# Side-chain replacements in a nanobody against a bacterial HPr domain

The target is a bacterial HPr domain-containing protein, and the sequence used here may cover just one domain of it.

Target sequence: MIRQQIIIQNKLGLHTRAAAKLVDVAKRYESNIELIYRDRIVNAKSIMGVITLGAQKDSVVDVAIDGSDENVAFEALQKLVNEKFGED

The site spans two helical stretches and their neighbouring loops. One stretch presents T16, A20 and the positively charged R17, while the other offers a largely hydrophobic surface of I47, M48, I51 and T52.

Starting nanobody: EVQLVESGGRLVRTGGSLRLSCAASGLTVSKYDMSWFRQAPGKEREVVADIEGGVGETWHADFVKGRFTISRDNAKNTVYLQMNSLKPEDTAVYYCARLDIEDGSPSIHWGQGTQVTVSS

A model of the two together, with the target as the first chain:
């Protein structure tokens, strides 16, 4: 089980298209993946969950990952965030 | 009062084309990010396309890229989804949505949906 932080770096934050990309990455892995921001916990594989998280640029989001592929799943999510979801 | 009214959904054959419309009242579509979502039976809603407020930069999900095109007509306050090369897996209720993401308080206004059915 992993509990780590990611920091949203793209100008628009987890808006519709960034959220869609995050969901697509998360769905590649068997692990359970949750995003925690403020008082919300959402399934990272749910587009409706991710877009309602409300994370913006510079938001610190906790990622909780539990499963056999949890390490590679986190690496993939961190890479996507570091690449600013292909924006900016 | 904000209203989003989708129209244009109908039965079409595989390979056919269809244009969906989303007429807005109570908001100016060019000021907000506007999206098309779809929901097939037994599945969660998924985002299909997005048009950014202001200059109108567009984005399309990979599973529709090259086939669907989002656009808007500011004079008619209407958002469109042009759907070409339709497949049976495109069968869904299509929703127009206004998305406003603020720190801690995201809001989404949905239309009522329009049914698209693609037959083989």
């Amino acid at each position: 089980m992993i509990r780590q932080q990611i920091i949203i770096q793209n100008k628009l934050g987890l808006h519709t298209r960034a959220a869609a990309k995050l969901v697509d990455v998360a769905k590649r892995y068997e692990s359970n993946i949750e995003l925690i921001y403020r008082d919300r916990i959402v399934n990272a594989k749910s587009i409706m969950g991710v877009i309602t998280l409300g994370a913006q640029k510079d938001s610190v989001v906790d990622v909780a990952i539990d499963g056999s592929d949890e390490n590679v799943a986190f690496e993939a999510l961190q890479k996507l965030v570091n690449e600013k979801f292909g924006e900016d | 009062e904000v209203q989003l009214v989708e129209s244009g959904g109908r039965l079409v054959r595989t390979g056919g084309s269809l244009r969906l419309s989303c007429a807005a009242s109570g908001l100016t579509v060019s000021k907000y990010d506007m999206s098309w979502f779809r929901q097939a039976p037994g599945k969660e809603r998924e985002v299909v396309a997005d048009i950014e407020g202001g200059v109108g930069e567009t984005w399309h999900a990979d599973f529709v890229k090259g086939r669907f095109t989002i656009s808007r007509d500011n004079a008619k306050n209407t958002v469109y989804l042009q759907m070409n090369s339709l497949k049976p897996e495109d069968t869904a209720v299509y929703y127009c949505a206004r998305l406003d993401i603020e720190d801690g308080s995201p809001s989404i206004h949905w239309g009522q949906g329009t049914q698209v059915t693609v037959s083989s």

Nothing here has been measured: structures and outcomes alike come from computation. Residues are numbered sequentially along each chain, without an antibody numbering scheme.

In the starting model, the nanobody's CDR2 surrounds target R17, with salt bridges from D50 and E57 and packing from W59. Framework residues F37, E44, R45 and W110 cover target M48 and I51, and CDR3 reaches across to target R38, G54 and Q56. Each candidate is built on the best design so far, called the reference, and compared with it. Replacements always refer to the nanobody.

## D to R at position 50, T to L at position 58

This candidate is predicted to bind far worse. In the reference, D50 forms a salt bridge with target R17, which T58 only brushes. The candidate has no reliable placement, but a likely problem is that arginine puts a positive charge where R17 previously met a negative one.

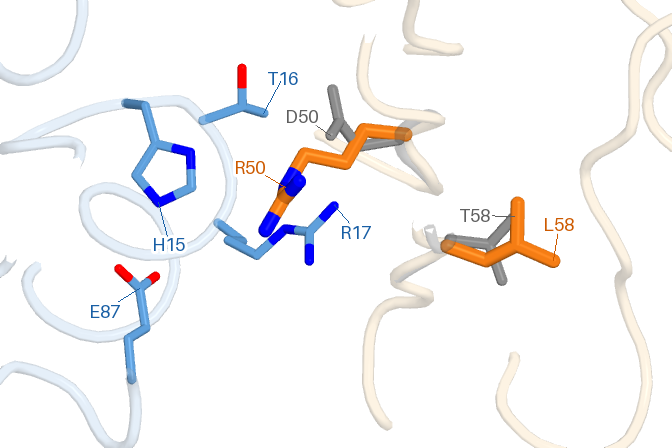
D to R at position 50 and T to L at position 58, overlaid on the reference pose near target H15, T16, R17 and E87, with old side chains gray, new ones orange and target residues blue. Dashes in these pictures mark polar contacts in a single prediction; the text follows the consensus of the predictions, so the two can differ.

## E to V at position 52, E to L at position 102

Together these replacements are expected to reduce affinity sharply. Both glutamates are peripheral, E52 grazing target L12 and R17, and E102 grazing target Q56. Such light contacts do not explain the loss, and the new complex is too uncertain to interpret.

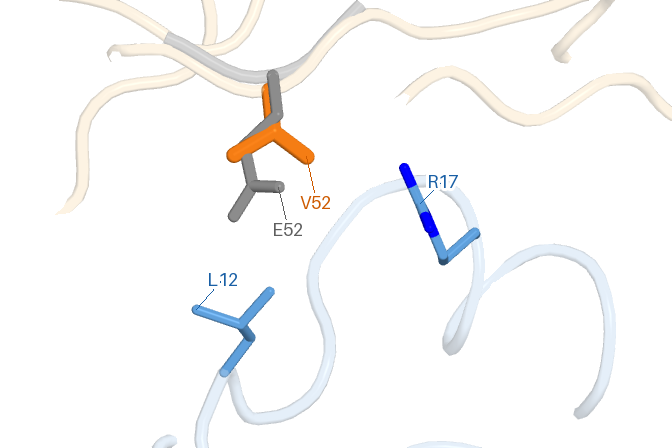
E to V at position 52, with target L12 and R17.

## W to Q at position 59, D to L at position 103

Much worse binding is predicted here. W59 lies against target R17 and A20, while D103 makes a salt bridge to target R38 and a backbone hydrogen bond to Q56. No dependable pose emerges, so the cost could lie in the lost aromatic surface, the lost charge or both.

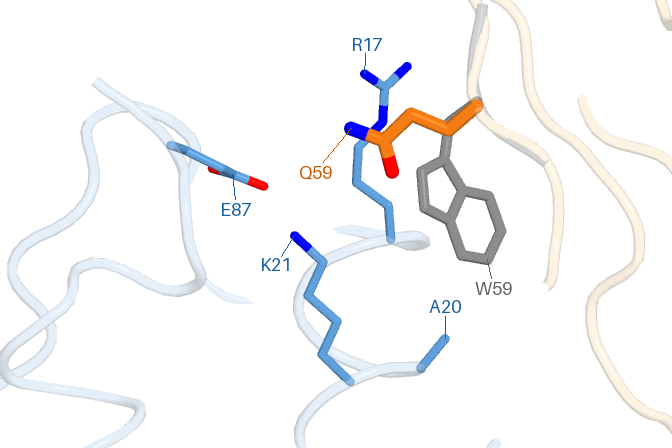
W to Q at position 59, overlaid on the reference pose beside target R17, A20, K21 and E87.

## W to D at position 59, P to L at position 106

The pair is expected to reduce affinity greatly. Aspartate might complement target R17 in charge, but it cannot supply tryptophan's broad face. Leucine, meanwhile, replaces a compact proline resting on target T52 and G54. Either could disturb the fit, though the new contacts cannot be assigned.

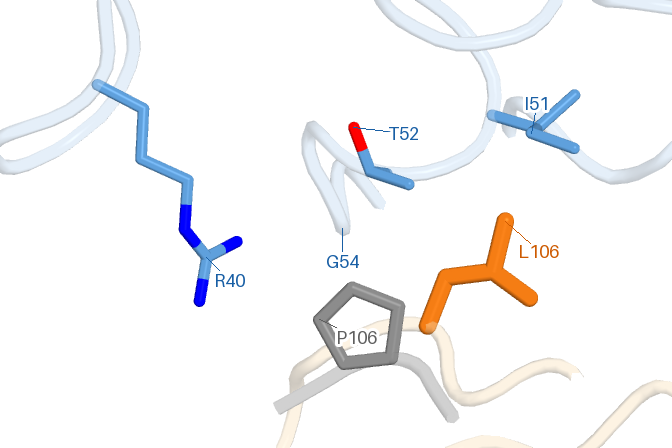
P to L at position 106, superimposed on the reference pose with target R40, I51, T52 and G54.

## S to I at position 35, T to S at position 58

The prediction is for worse binding. S35 sits just within reach of target T16, as T58 does of target R17. The candidate's position is uncertain, but a branched isoleucine may need more room than the serine leaves.

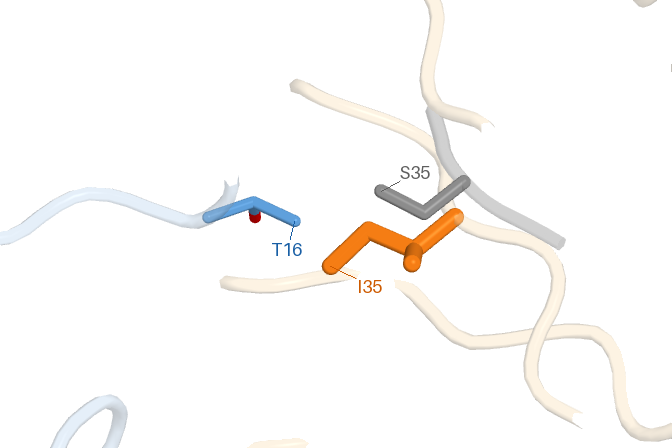
S to I at position 35, next to target T16.

## L to N at position 99, E to H at position 102

These replacements are expected to enhance affinity, and the candidate becomes the reference. L99 packs against target T16 and I51, whereas N99 hydrogen-bonds to T16. H102 skims target Q56 much as the glutamate does. A polar partner for the threonine is a plausible source of the gain, although the two replacements are not separated here.

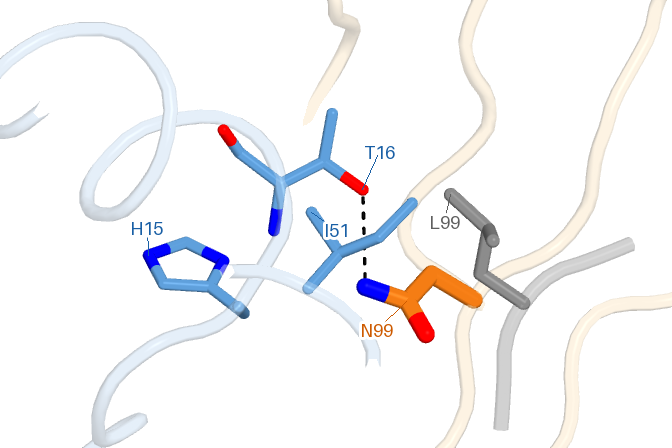
L to N at position 99, among target H15, T16 and I51.

## E to S at position 52, D to P at position 103

Against the new reference, this candidate is predicted to bind worse. S52 keeps a marginal contact with target R17 but no longer reaches L12. At position 103, a backbone hydrogen bond to target R38 gives way to packing against Q56. Hydrogen bonds from nanobody D33 to target H15 and from nanobody E44 to the target M48 backbone also disappear, suggesting a wider shift in the fit.

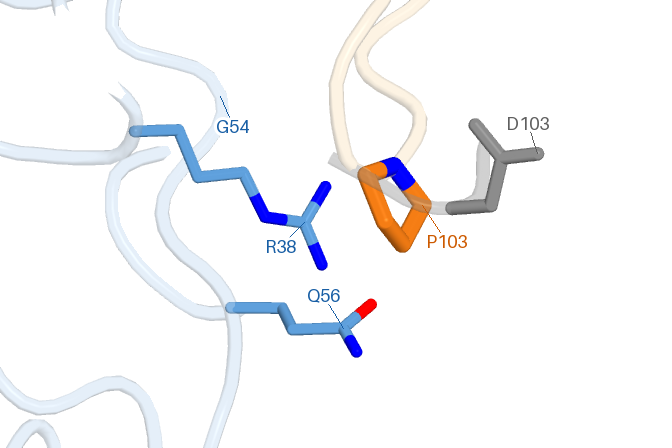
D to P at position 103, with target R38, G54 and Q56.

## S to H at position 35, T to D at position 58

Reduced affinity is expected from this pair. Histidine packs against target T16, which serine scarcely reaches, and position 58 stays at the fringe of target R17. However, nanobody D33 loses its hydrogen bond to target H15, and nanobody F37 comes off target I51. The ring may make its own contact at the expense of its neighbours'.

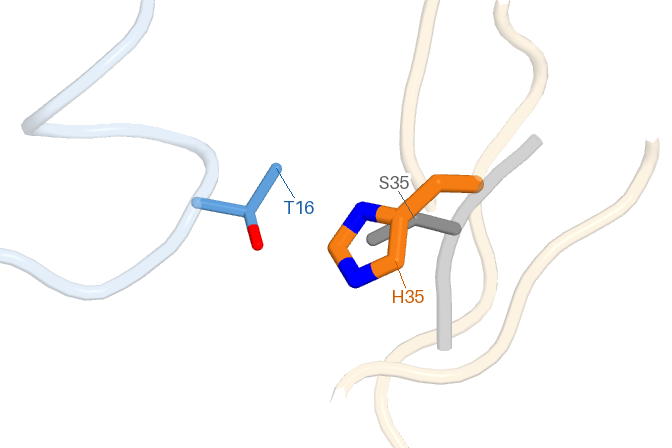
S to H at position 35, beside target T16.

## S to Y at position 35, G to T at position 104

This combination is predicted to bind far worse. Tyrosine adds considerable bulk near target T16, and threonine adds a side chain where glycine skirts target R38, R40, L53, G54 and Q56. Crowding at position 35 would fit the earlier candidates, but there is no trustworthy pose to confirm it.

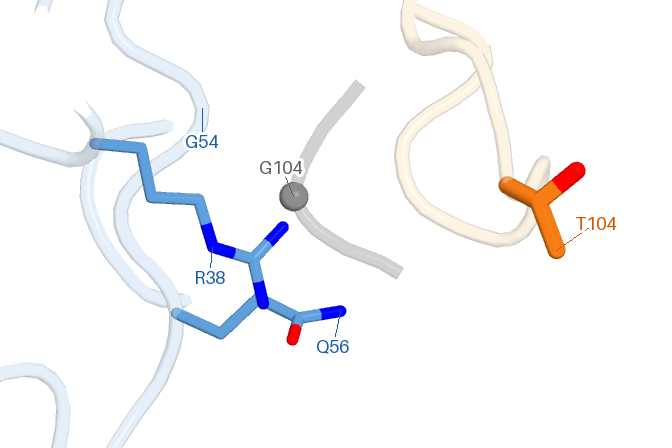
G to T at position 104, overlaid on the reference pose near target R38, G54 and Q56.

## S to T at position 35, D to E at position 50

These conservative replacements are expected to reduce affinity. Locally, contacts grow: T35 packs against target T16, E50 keeps the salt bridge to target R17 and adds a hydrogen bond to T16, and nanobody E52 also engages R17. Yet nanobody D33 loses target H15, and nanobody E44 loses both its packing and its hydrogen bond with target M48. Even a little extra bulk here seems to unsettle the rest of the interface.

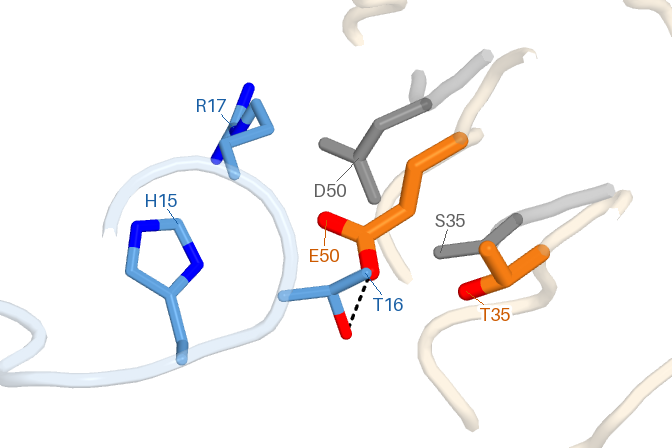
D to E at position 50 and S to T at position 35, with target H15, T16 and R17.

## W to Y at position 59, P to L at position 106

Binding is predicted to be much worse, and the complex cannot be placed with confidence. Tyrosine offers target R17 and A20 a smaller aromatic face than tryptophan, while leucine again replaces the proline against target T52 and G54. Both candidates carrying L106 also lose W59, so the two effects remain entangled.

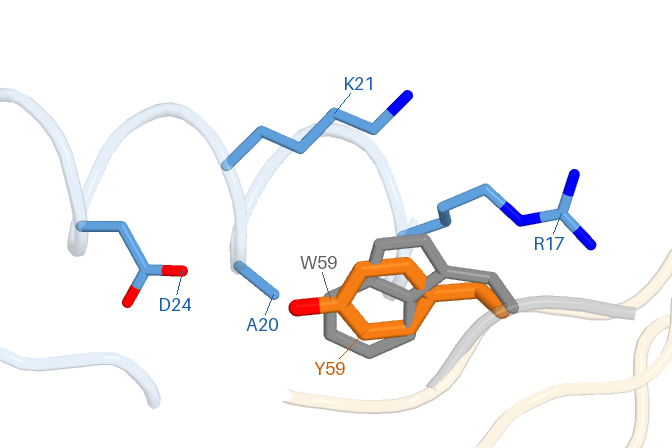
W to Y at position 59, superimposed on the reference pose with target R17, A20, K21 and D24.

## E to D at position 57, G to L at position 104

Predicted affinity is essentially unchanged, so the reference stays. D57 preserves the backbone hydrogen bond to target R17. L104 only grazes target R38, one of several residues the glycine lightly meets. This apparent tolerance of bulk at 104 points to Y35 as the likelier problem in the earlier pairing with T104.

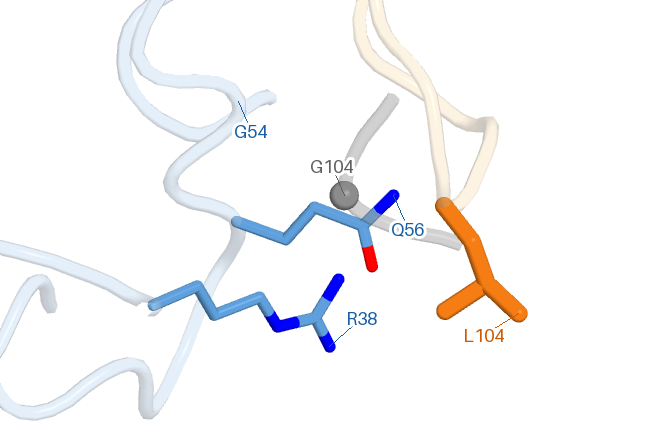
G to L at position 104, near target R38, G54 and Q56.

## N to L at position 99, P to A at position 106

This candidate is predicted to bind about as well as the reference and is not carried forward. L99 trades the hydrogen bond to target T16 for packing against I51, and A106 keeps target T52 but gives up G54. Nanobody E52 gains a salt bridge to target R17, and nanobody D103 picks up target Y37. In exchange, nanobody D33 loses target H15, and nanobody E44 and R45 stop packing against target M48. The gains and losses may simply cancel.

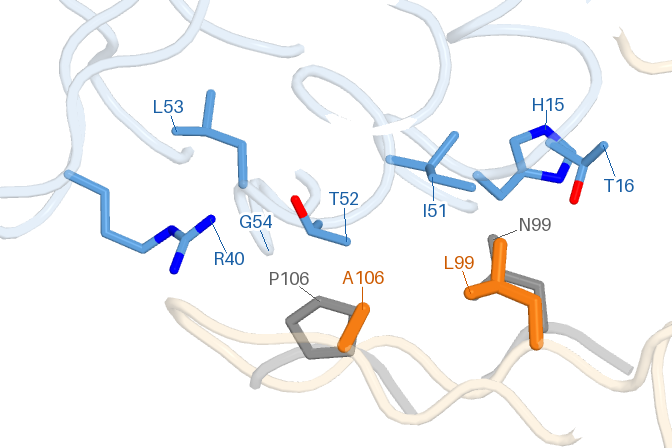
P to A at position 106 and N to L at position 99, with target H15, T16, R40 and I51 through G54.

## S to H at position 105, P to A at position 106

Better binding is predicted, and both replacements enter the reference. S105 has no consistent target contact, whereas H105 lightly meets target R38 and G54. A106 again holds target T52 without G54. Nanobody G104 gains a backbone hydrogen bond to target Q56 and nanobody W110 reaches target I51, although nanobody V47 loses target I47. The benefit may therefore come from how CDR3 settles as a whole.

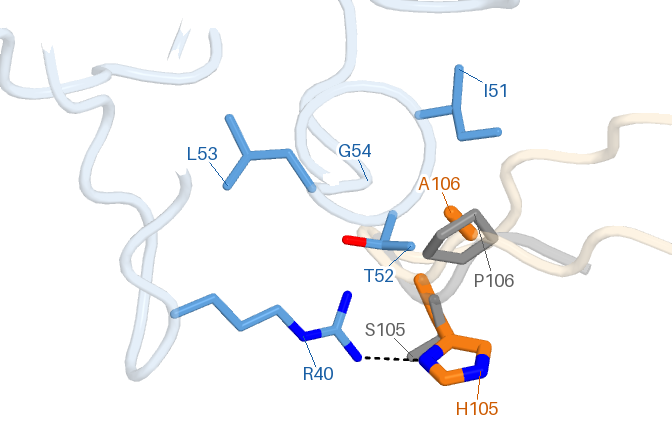
P to A at position 106 and S to H at position 105, with target R40, I51, T52, L53 and G54.

## E to D at position 57, T to E at position 58

The pair is expected to enhance affinity and is carried forward. In the reference, E57 holds target R17 through a backbone hydrogen bond; D57 keeps that bond and adds a salt bridge. E58, like the threonine, is only marginally in contact with R17. Improved charge pairing is a reasonable inference, but D57 brings no net gain alongside L104, so the credit belongs to the combination.

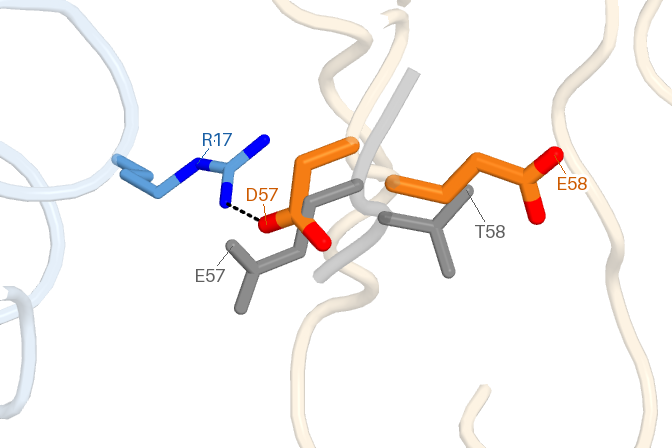
E to D at position 57 and T to E at position 58, beside target R17.

## I to D at position 51, E to R at position 58

This candidate is predicted to bind far worse. The contacts change too little to explain it: D51 loses isoleucine's faint contact with target R17, and position 58 stays peripheral. Position 51 usually faces a nanobody's core, where a charge could disturb CDR2, and R58 may also weaken the attraction for target R17.

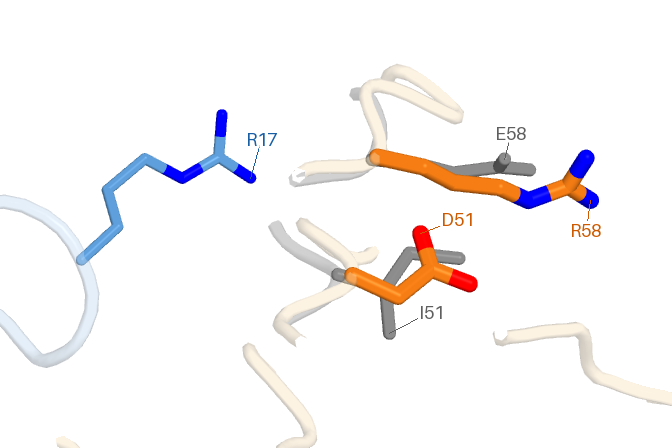
E to R at position 58 and I to D at position 51, with target R17.

## S to F at position 35, D to R at position 50

A large reduction in affinity is expected. In this reference, S35 hydrogen-bonds to target T16 and D50 pairs with target R17. Phenylalanine removes the hydroxyl and adds bulk, while arginine reverses the charge. No credible pose is found, but crowding and repulsion would agree with the other candidates at these positions.

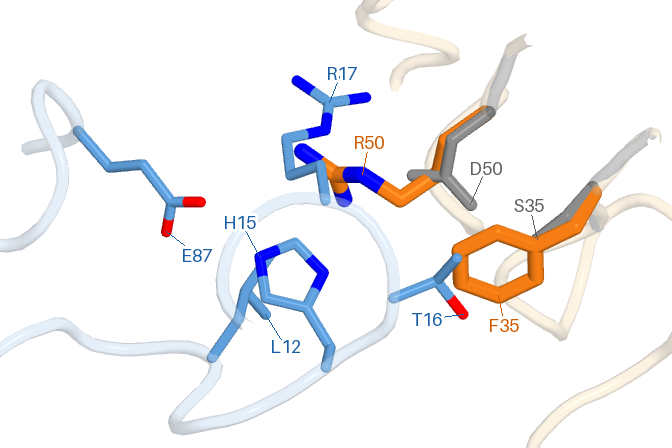
D to R at position 50 and S to F at position 35, overlaid on the reference pose near target L12, H15, T16, R17 and E87.

## The final design and what the target favors

The best design carries L to N at position 99, E to H at position 102, S to H at position 105, P to A at position 106, E to D at position 57 and T to E at position 58. It is predicted to bind far better than the starting nanobody, with moderate confidence in the modelled interface.

Final nanobody: EVQLVESGGRLVRTGGSLRLSCAASGLTVSKYDMSWFRQAPGKEREVVADIEGGVGDEWHADFVKGRFTISRDNAKNTVYLQMNSLKPEDTAVYYCARNDIHDGHASIHWGQGTQVTVSS

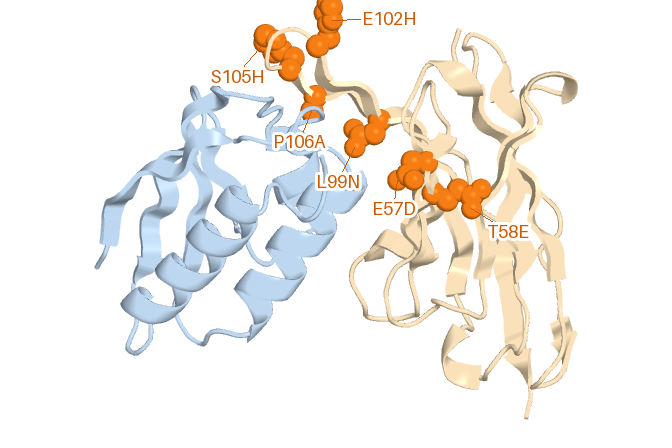
The whole final complex, with the target pale blue, the nanobody pale orange and side chains that differ from the start as orange spheres.

The predictions favor an acidic cradle for target R17, built from nanobody D50, E52 and D57, with W59 lying across target R17, A20 and K21. Beside it, they favor small polar partners: nanobody D33 for target H15, and nanobody S35 and N99 for target T16, although leucine at 99 is tolerated alongside A106.

The target's hydrophobic patch at I47, M48 and I51 is covered by nonpolar nanobody side chains at F37, V47, I108 and W110, helped by E44 and R45. These positions are never varied, so their role rests on modelled contacts alone. In CDR3, I101 rests against target H15 and G54, a compact residue at 106 suits target T52, and positions 103 and 104 make backbone hydrogen bonds with the target's R38, R40 and Q56 edge.

The predictions disfavor anything larger than serine at 35, positive charge near target R17, and the loss of W59, E52 or D103. Leucine at 106 and aspartate at 51 are also suspect. Because every candidate changes two residues, these preferences are inferences, firmest where they recur with different partners, as at position 35.